The surface covered by this nanobody was helical, with leucine, isoleucine and valine side chains lying among glutamines, a threonine and a glutamate. It belonged to an HPt domain-containing protein from Methylobacterium, and the sequence used may be just one domain of it. Every structure and outcome described here was predicted computationally, and none was measured in an experiment.

Target sequence: MTGSFEAPLELASRQLAEAEQRQARQIHLIAGLVGSEEALVHSQQVLAEITRTLTLARAHRSLLLSLPEAE

Starting nanobody: QVQLVESGGGSVQAGGSLRLSCAASGYTFSSNPAGWFRQAPGKEREGVAALSWSIGLTYYADSVKGRFTVSLDNAKNTVYLQMNSLKPEDTALYYCAARNSPYILDLKPEKYDYWGQGTQVTVSA

Backbone model:
């Protein structure tokens, strides 16, 4: 095998953390925007998509946590 | 028809805490922004905080950052403003506001379409 193997729960946790980092960066970008309603609306549309991704990532991780653990 | 009803105002000493509530009917805070504004005697109405739960965005005026926290209880369709470390300059009539758009453009009062009656907060030195 040429790469590392990652358990499903570890992968789901990493994907969640990545989505959280994207959200934090997008919030920071929005805080620095000045003067343009169009840019602000567009940046919030991107944030809304990231928030939907977070919702899905949290649901996926929650589902994995509800399953019996494999040995 | 949108109705916004604030509550939780009162008098406290400097350093104290208060939590304001804004219950809405005809407007859903889980899908639409909530704004908190205040107006002190002799001053213009100013933005304090805003929340879009669906977008995942909060905004705070610099004068209240770290002291005030806005939050939402979806089940009650109620937005809260937790005010900690209160100062005499926080004395004002506090308003809940709503708008006909999912986006928070800024904390300018003219961007908001619906207003509550206000709740008085008085902070004594």
């Amino acid at each position: 095998m040429t790469g590392s193997f990652e358990a499903p729960l570890e992968l789901a946790s990493r994907q969640l953390a990545e989505a959280e980092q994207r959200q934090a960066r997008q919030i920071h970008l929005i805080a620095g925007l000045v003067g343009s309603e169009e840019a602000l609306v567009h940046s919030q549309q991107v944030l809304a998509e990231i928030t939907r991704t977070l919702t899905l990532a949290r649901a996926h991780r929650s589902l994995l946590l509800s399953l019996p653990e494999a040995e | 028809q949108v109705q916004l009803v604030e509550s939780g105002g009162g008098s406290v000493q400097a350093g104290g805490s208060l939590r304001l509530s804004c219950a809405a009917s005809g407007y859903t805070f889980s899908s639409n922004p909530a704004g908190w504004f205040r107006q002190a005697p002799g001053k213009e109405r100013e933005g304090v905080a805003a929340l879009s739960w669906s977008i995942g965005l909060t905004y705070y005026a610099d004068s209240v950052k770290g002291r005030f926290t806005v939050s939402l209880d979806n089940a009650k369709n109620t937005v809260y403003l937790q005010m900690n470390s209160l100062k005499p300059e926080d004395t004002a009539l506090y308003y809940c506001a709503a708008r006909n758009s999912p986006y928070i453009l800024d904390l300018k009062p003219e961007k908001y379409d619906y207003w509550g009656q206000g709740t008085q907060v008085t902070v004594s030195a």

Numbering runs sequentially along each chain, without an antibody scheme. In the binder's CDR2 loop, I55 rested against target Q44 and L47 and made a backbone hydrogen bond to T51, while L57 lay against target I30, Q44 and L47. In CDR3, Y103 covered target V41, Q44 and Q45 and hydrogen-bonded to Q45, and I104 made a backbone hydrogen bond to target Q44. Binder L105 met target E37 and L40, and binder K111 formed a salt bridge with E37. Each trial was compared with the working design, the best found so far, which at first was this starting nanobody.

Trial 1, the substitution I55V, was predicted to be very harmful. Valine keeps isoleucine's branching but is a carbon shorter, so it may have offered less surface to target Q44 and L47. The variant could not be placed confidently on the target, however, which left that explanation untested.

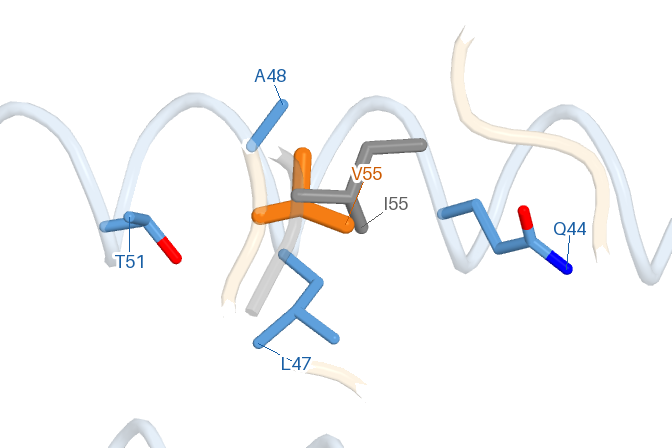
I55V laid onto the earlier pose, with the old side chain gray, the new one orange, and target Q44, L47, A48 and T51 blue. Each close-up shows one of several predicted models, with close polar atoms joined by dashes; the text counts only contacts that most of the models share.

Trial 2 combined I55D with L57M and was predicted to impair binding severely. Both original side chains had rested against target L47, and no reliable binding arrangement emerged for their replacements. Burying aspartate's charge beside a leucine would be costly, and methionine is more flexible than leucine, but their effects could not be separated.

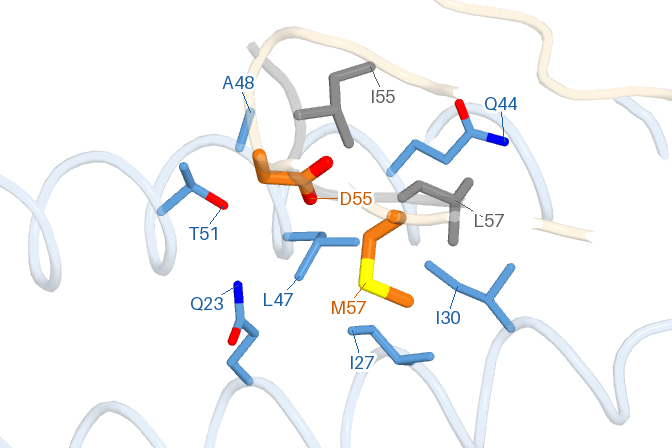
I55D and L57M laid onto the earlier pose, with target Q23, I27, I30, Q44, L47, A48 and T51.

In trial 3, I55Y and K111Y together were predicted to be very harmful. The binder's position became uncertain. A bulky ring at 55 may have crowded target Q44 and L47, while a neutral tyrosine at 111 could not preserve the salt bridge to target E37.

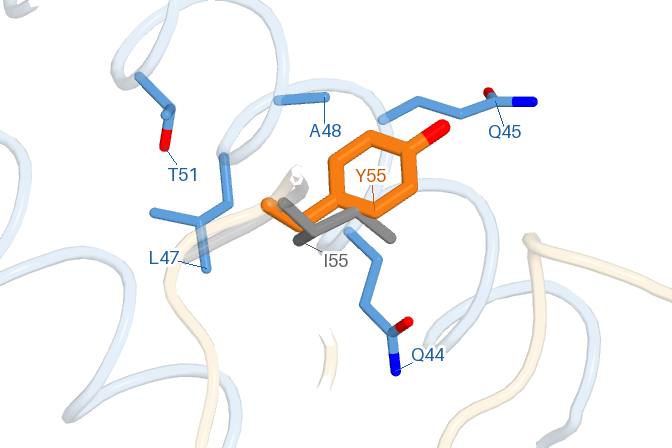
I55Y laid onto the earlier pose, with target Q44, Q45, L47, A48 and T51.

Y103F and L105G, in trial 4, were predicted to impair binding greatly, and left no dependable model of the complex. Phenylalanine lacks the hydroxyl that tyrosine could offer target Q45, and glycine has no side chain to lay against target E37 and L40. Either loss could have mattered.

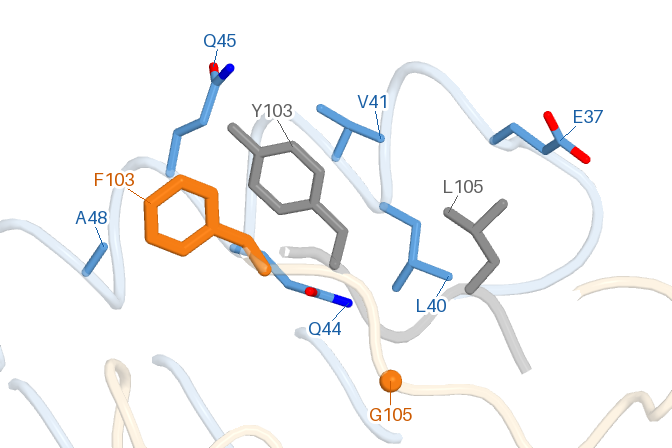
Y103F and L105G laid onto the earlier pose, with target E37, L40, V41, Q44, Q45 and A48.

Trial 5 paired S54E with I55V and was predicted to be very harmful. Binder S54 had only grazed target T51, and the variant's contacts could not be established. Since I55V alone had already fared badly on this background, the result said little about glutamate, except that it provided no rescue.

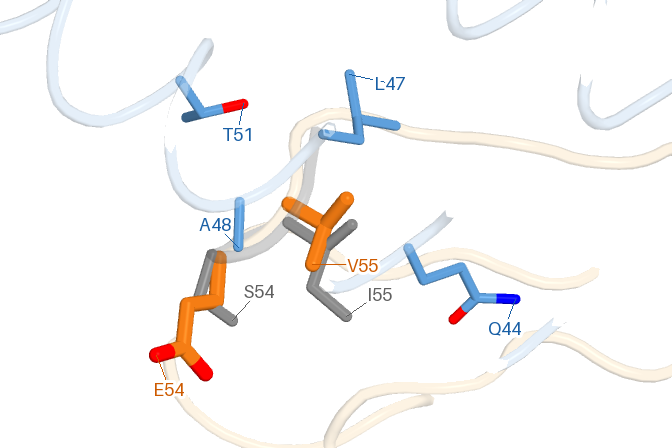
S54E and I55V laid onto the earlier pose, with target Q44, L47, A48 and T51.

Trial 6, D106G, was predicted to be helpful, and the variant became the working design. Neither residue at this CDR3 position touched the target consistently, so contacts did not explain the gain. Glycine removes a negative charge and permits backbone angles that other residues disfavor, which may have helped the neighboring loop residues settle against the target.

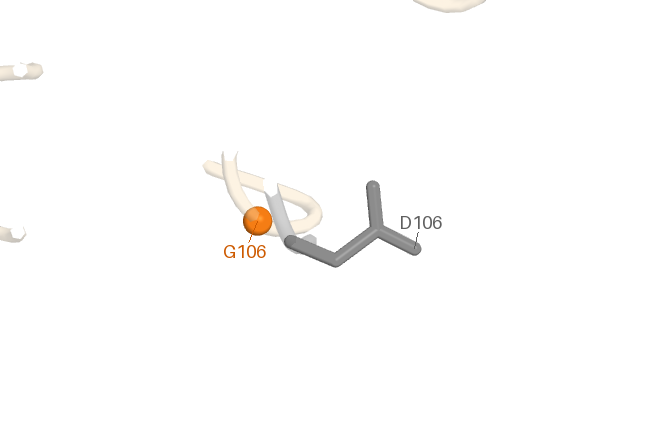
D106G in the binder, with no target residue close enough to be drawn.

Trial 7 added P33A and I55V, which together were predicted to improve binding, and both were carried forward with D106G. Position 33, in CDR1, had no lasting contact with the target before or after. V55 kept isoleucine's contacts with target Q44 and L47 and the backbone hydrogen bond to T51, while binder Y103 lost its hydrogen bond to target Q45. None of this accounted for the improvement. The contrast with trial 1 suggested that valine's effect depended on its surroundings, perhaps because A33 or G106 altered how the loops sat. It did not show that valine itself had helped.

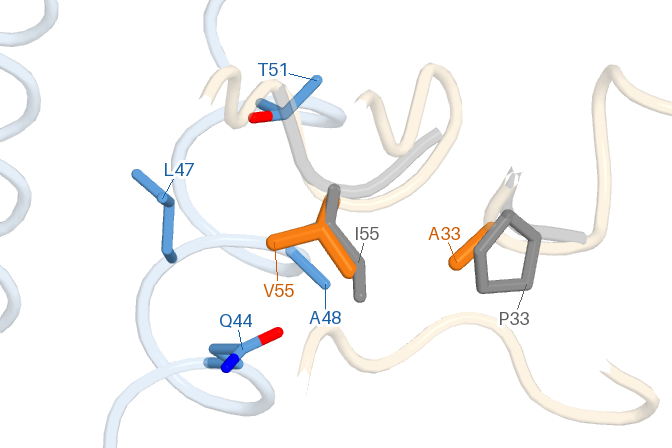
P33A and I55V, with target Q44, L47, A48 and T51.

In trial 8, L105K was predicted to impair binding. Lysine formed a salt bridge with target E37 but gave up leucine's close fit against E37 and L40. Exposed salt bridges often contribute little because water competes for both charges, and this one apparently did not repay the lost nonpolar contact.

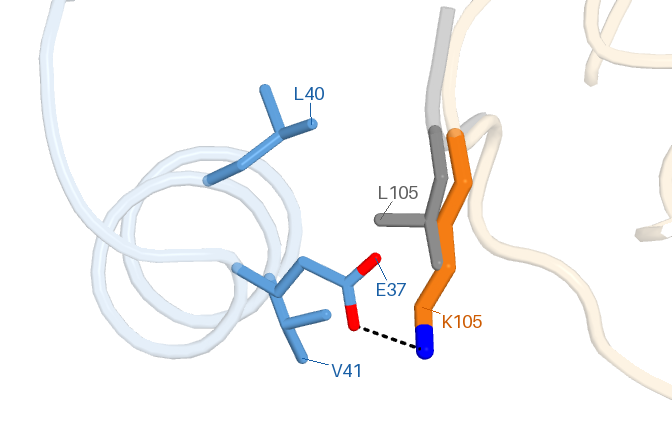
L105K, with target E37, L40 and V41.

Trial 9 tried L105N at the same position and was predicted to be harmful. Asparagine still lay against target E37 and L40, and it added a hydrogen bond to E37. Taken with the lysine result, this suggested that leucine's hydrophobic bulk was worth more here than an extra polar interaction.

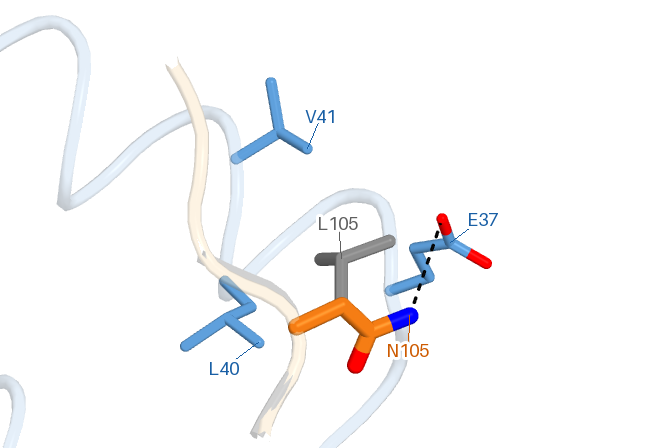
L105N, with target E37, L40 and V41.

I104S and K111Y, combined in trial 10, were predicted to be very harmful. The variant had no trustworthy placement on the target. Tyrosine removed the charge that had paired with target E37. Serine could in principle have kept the backbone hydrogen bond to target Q44, but its small side chain may have supported the loop less well. Neither substitution was tested alone.

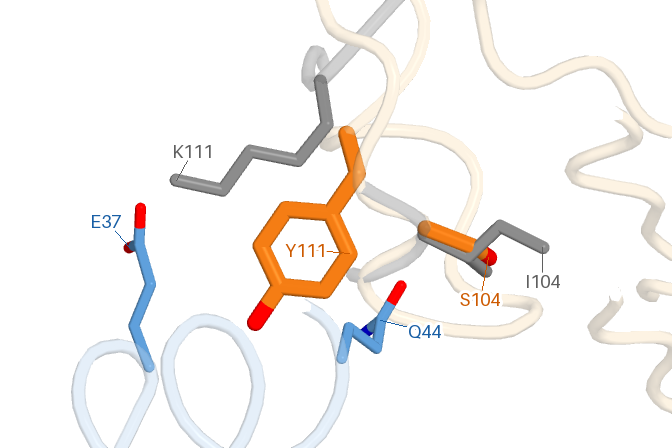
I104S and K111Y, with target E37 and Q44.

Trial 11 combined the reversion V55I with Y103I and was predicted to impair binding. I55 made the same contacts as valine, whereas I103 reached target V41 and Q44 but no longer Q45. The smaller footprint at 103 was the visible difference and a plausible cause, although the reversion could also have contributed.

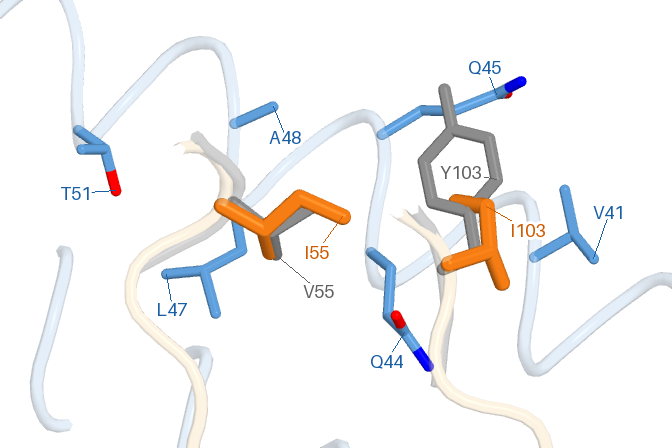
V55I and Y103I, with target V41, Q44, Q45, L47, A48 and T51.

Trial 12, L57N with I104S, was predicted to impair binding severely, and the new contacts could not be determined. In the working design, L57 lay against target Q44 and L47, and a polar amide would probably cover that leucine poorly. I104S, shared with trial 10, may also have unsettled the backbone that bonded to target Q44.

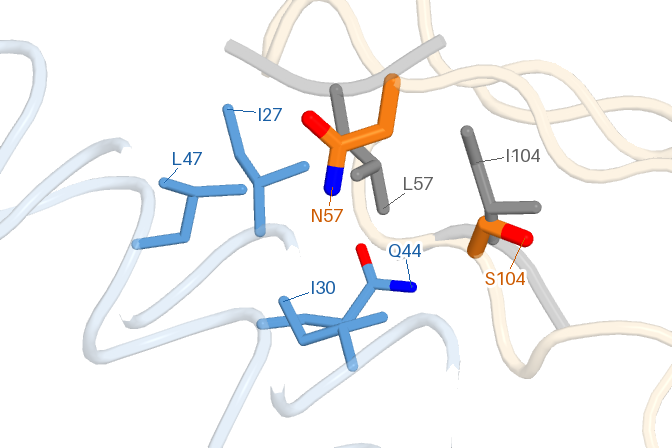
L57N and I104S, with target I27, I30, Q44 and L47.

In trial 13, S54G and V55R were predicted to be very harmful as a pair. Binder S54 had only brushed target A48 and T51, while V55 had sat against target Q44 and L47. No convincing arrangement was found for the variant. A long, charged arginine may have fitted poorly in valine's place, and glycine may have loosened CDR2.

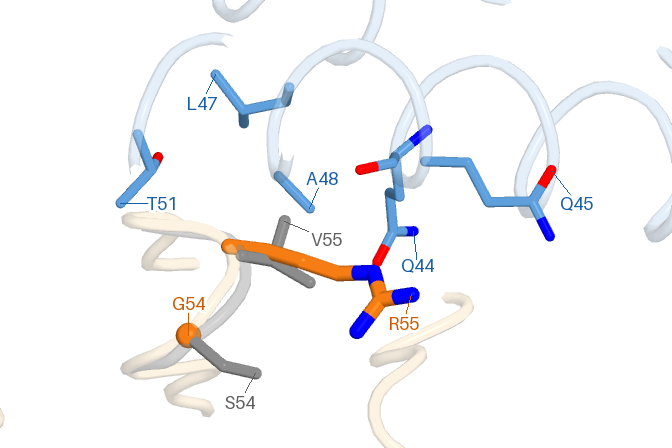
S54G and V55R laid onto the earlier pose, with target Q44, Q45, L47, A48 and T51.

V55P, the sole substitution in trial 14, was predicted to impair binding greatly. Proline stayed against target L47 but lost the Q44 contact and the backbone hydrogen bond to T51. Its ring restricts the backbone and leaves no amide hydrogen to donate, either of which could explain the missing bond. Binder Y59 gained a hydrogen bond to the backbone of target I30, evidently too little to compensate.

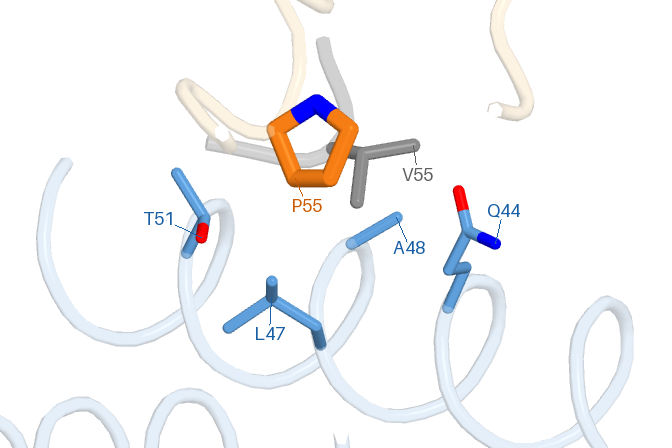
V55P, with target Q44, L47, A48 and T51.

Trial 15, Y103L, was predicted to be harmful. Leucine kept contact with target V41 but lost Q44 and Q45. This single substitution supported the reading of trial 11: tyrosine's broad ring seemed to span a stretch of helix that smaller aliphatic side chains could not.

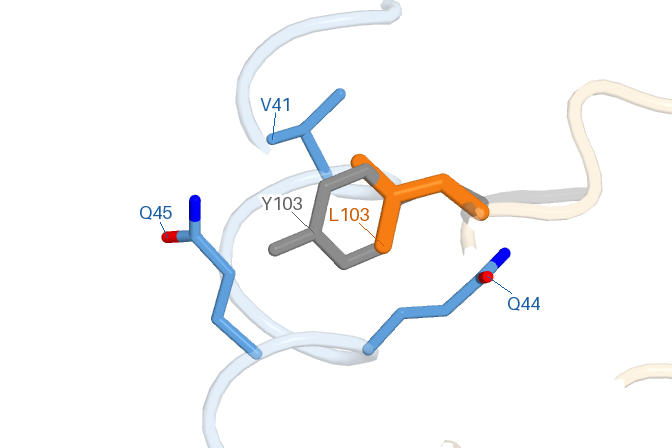
Y103L, with target V41, Q44 and Q45.

Trial 16 joined S54N with I104D and was predicted to be very harmful. N54 still skimmed target A48 and T51, and D104 kept the backbone hydrogen bond to target Q44, so the contacts left the loss unexplained. A charge in place of isoleucine may have been costly to accommodate, but asparagine could not be ruled out as a cause.

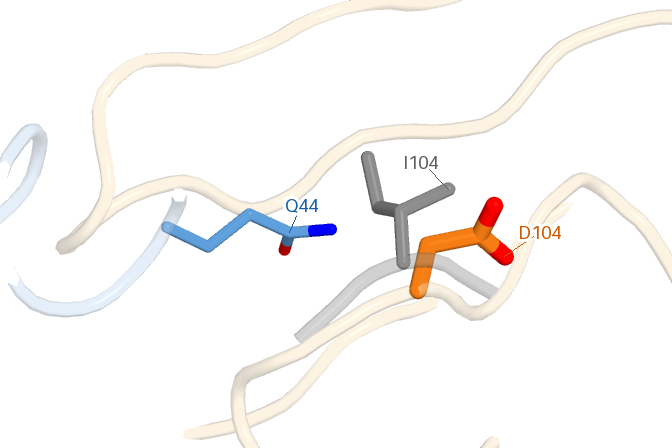
I104D, with target Q44.

The best design overall was the working design from trial 7, carrying P33A, I55V and D106G. It was predicted to bind far better than the starting nanobody, although confidence in its modelled interface was only moderate.

Final nanobody: QVQLVESGGGSVQAGGSLRLSCAASGYTFSSNAAGWFRQAPGKEREGVAALSWSVGLTYYADSVKGRFTVSLDNAKNTVYLQMNSLKPEDTALYYCAARNSPYILGLKPEKYDYWGQGTQVTVSA

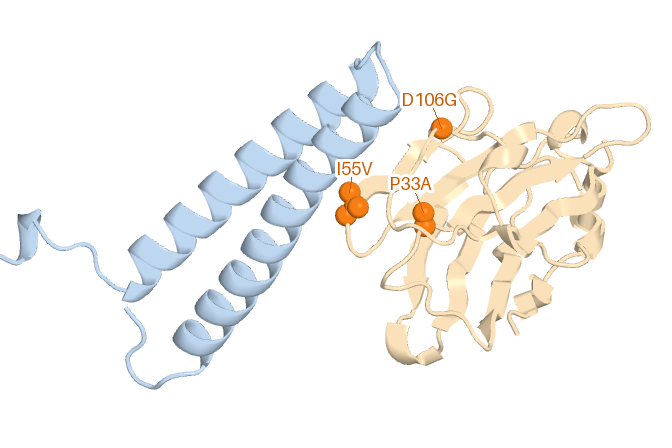
The whole final complex, with the target pale blue, the binder pale orange, and the side chains that differ from the start as orange spheres.

On this target, the predictions favored a binder that laid mostly nonpolar side chains along the helical surface around Q44. In CDR2, that meant a compact, branched residue at 55 and leucine at 57, both against target Q44 and L47, with the backbone hydrogen bond from 55 to target T51 intact. Whether valine was tolerated at 55 depended on the rest of the binder. In CDR3, they favored tyrosine at 103 across target V41, Q44 and Q45, and leucine at 105 against target E37 and L40. Isoleucine stayed at 104, with its backbone bond to target Q44, and binder K108 and K111 both formed salt bridges with target E37 in the final model. Away from direct contact, glycine was favored at 106, and alanine at 33 was part of a helpful pair.

The predictions argued against proline at 55, smaller aliphatic residues at 103, and trading leucine at 105 for a polar or charged side chain, even one that made a new bond. Charged or bulky residues at 55, polar residues at 57 or 104, and loss of the lysine at 111 also looked best avoided, though those were tried only alongside other substitutions.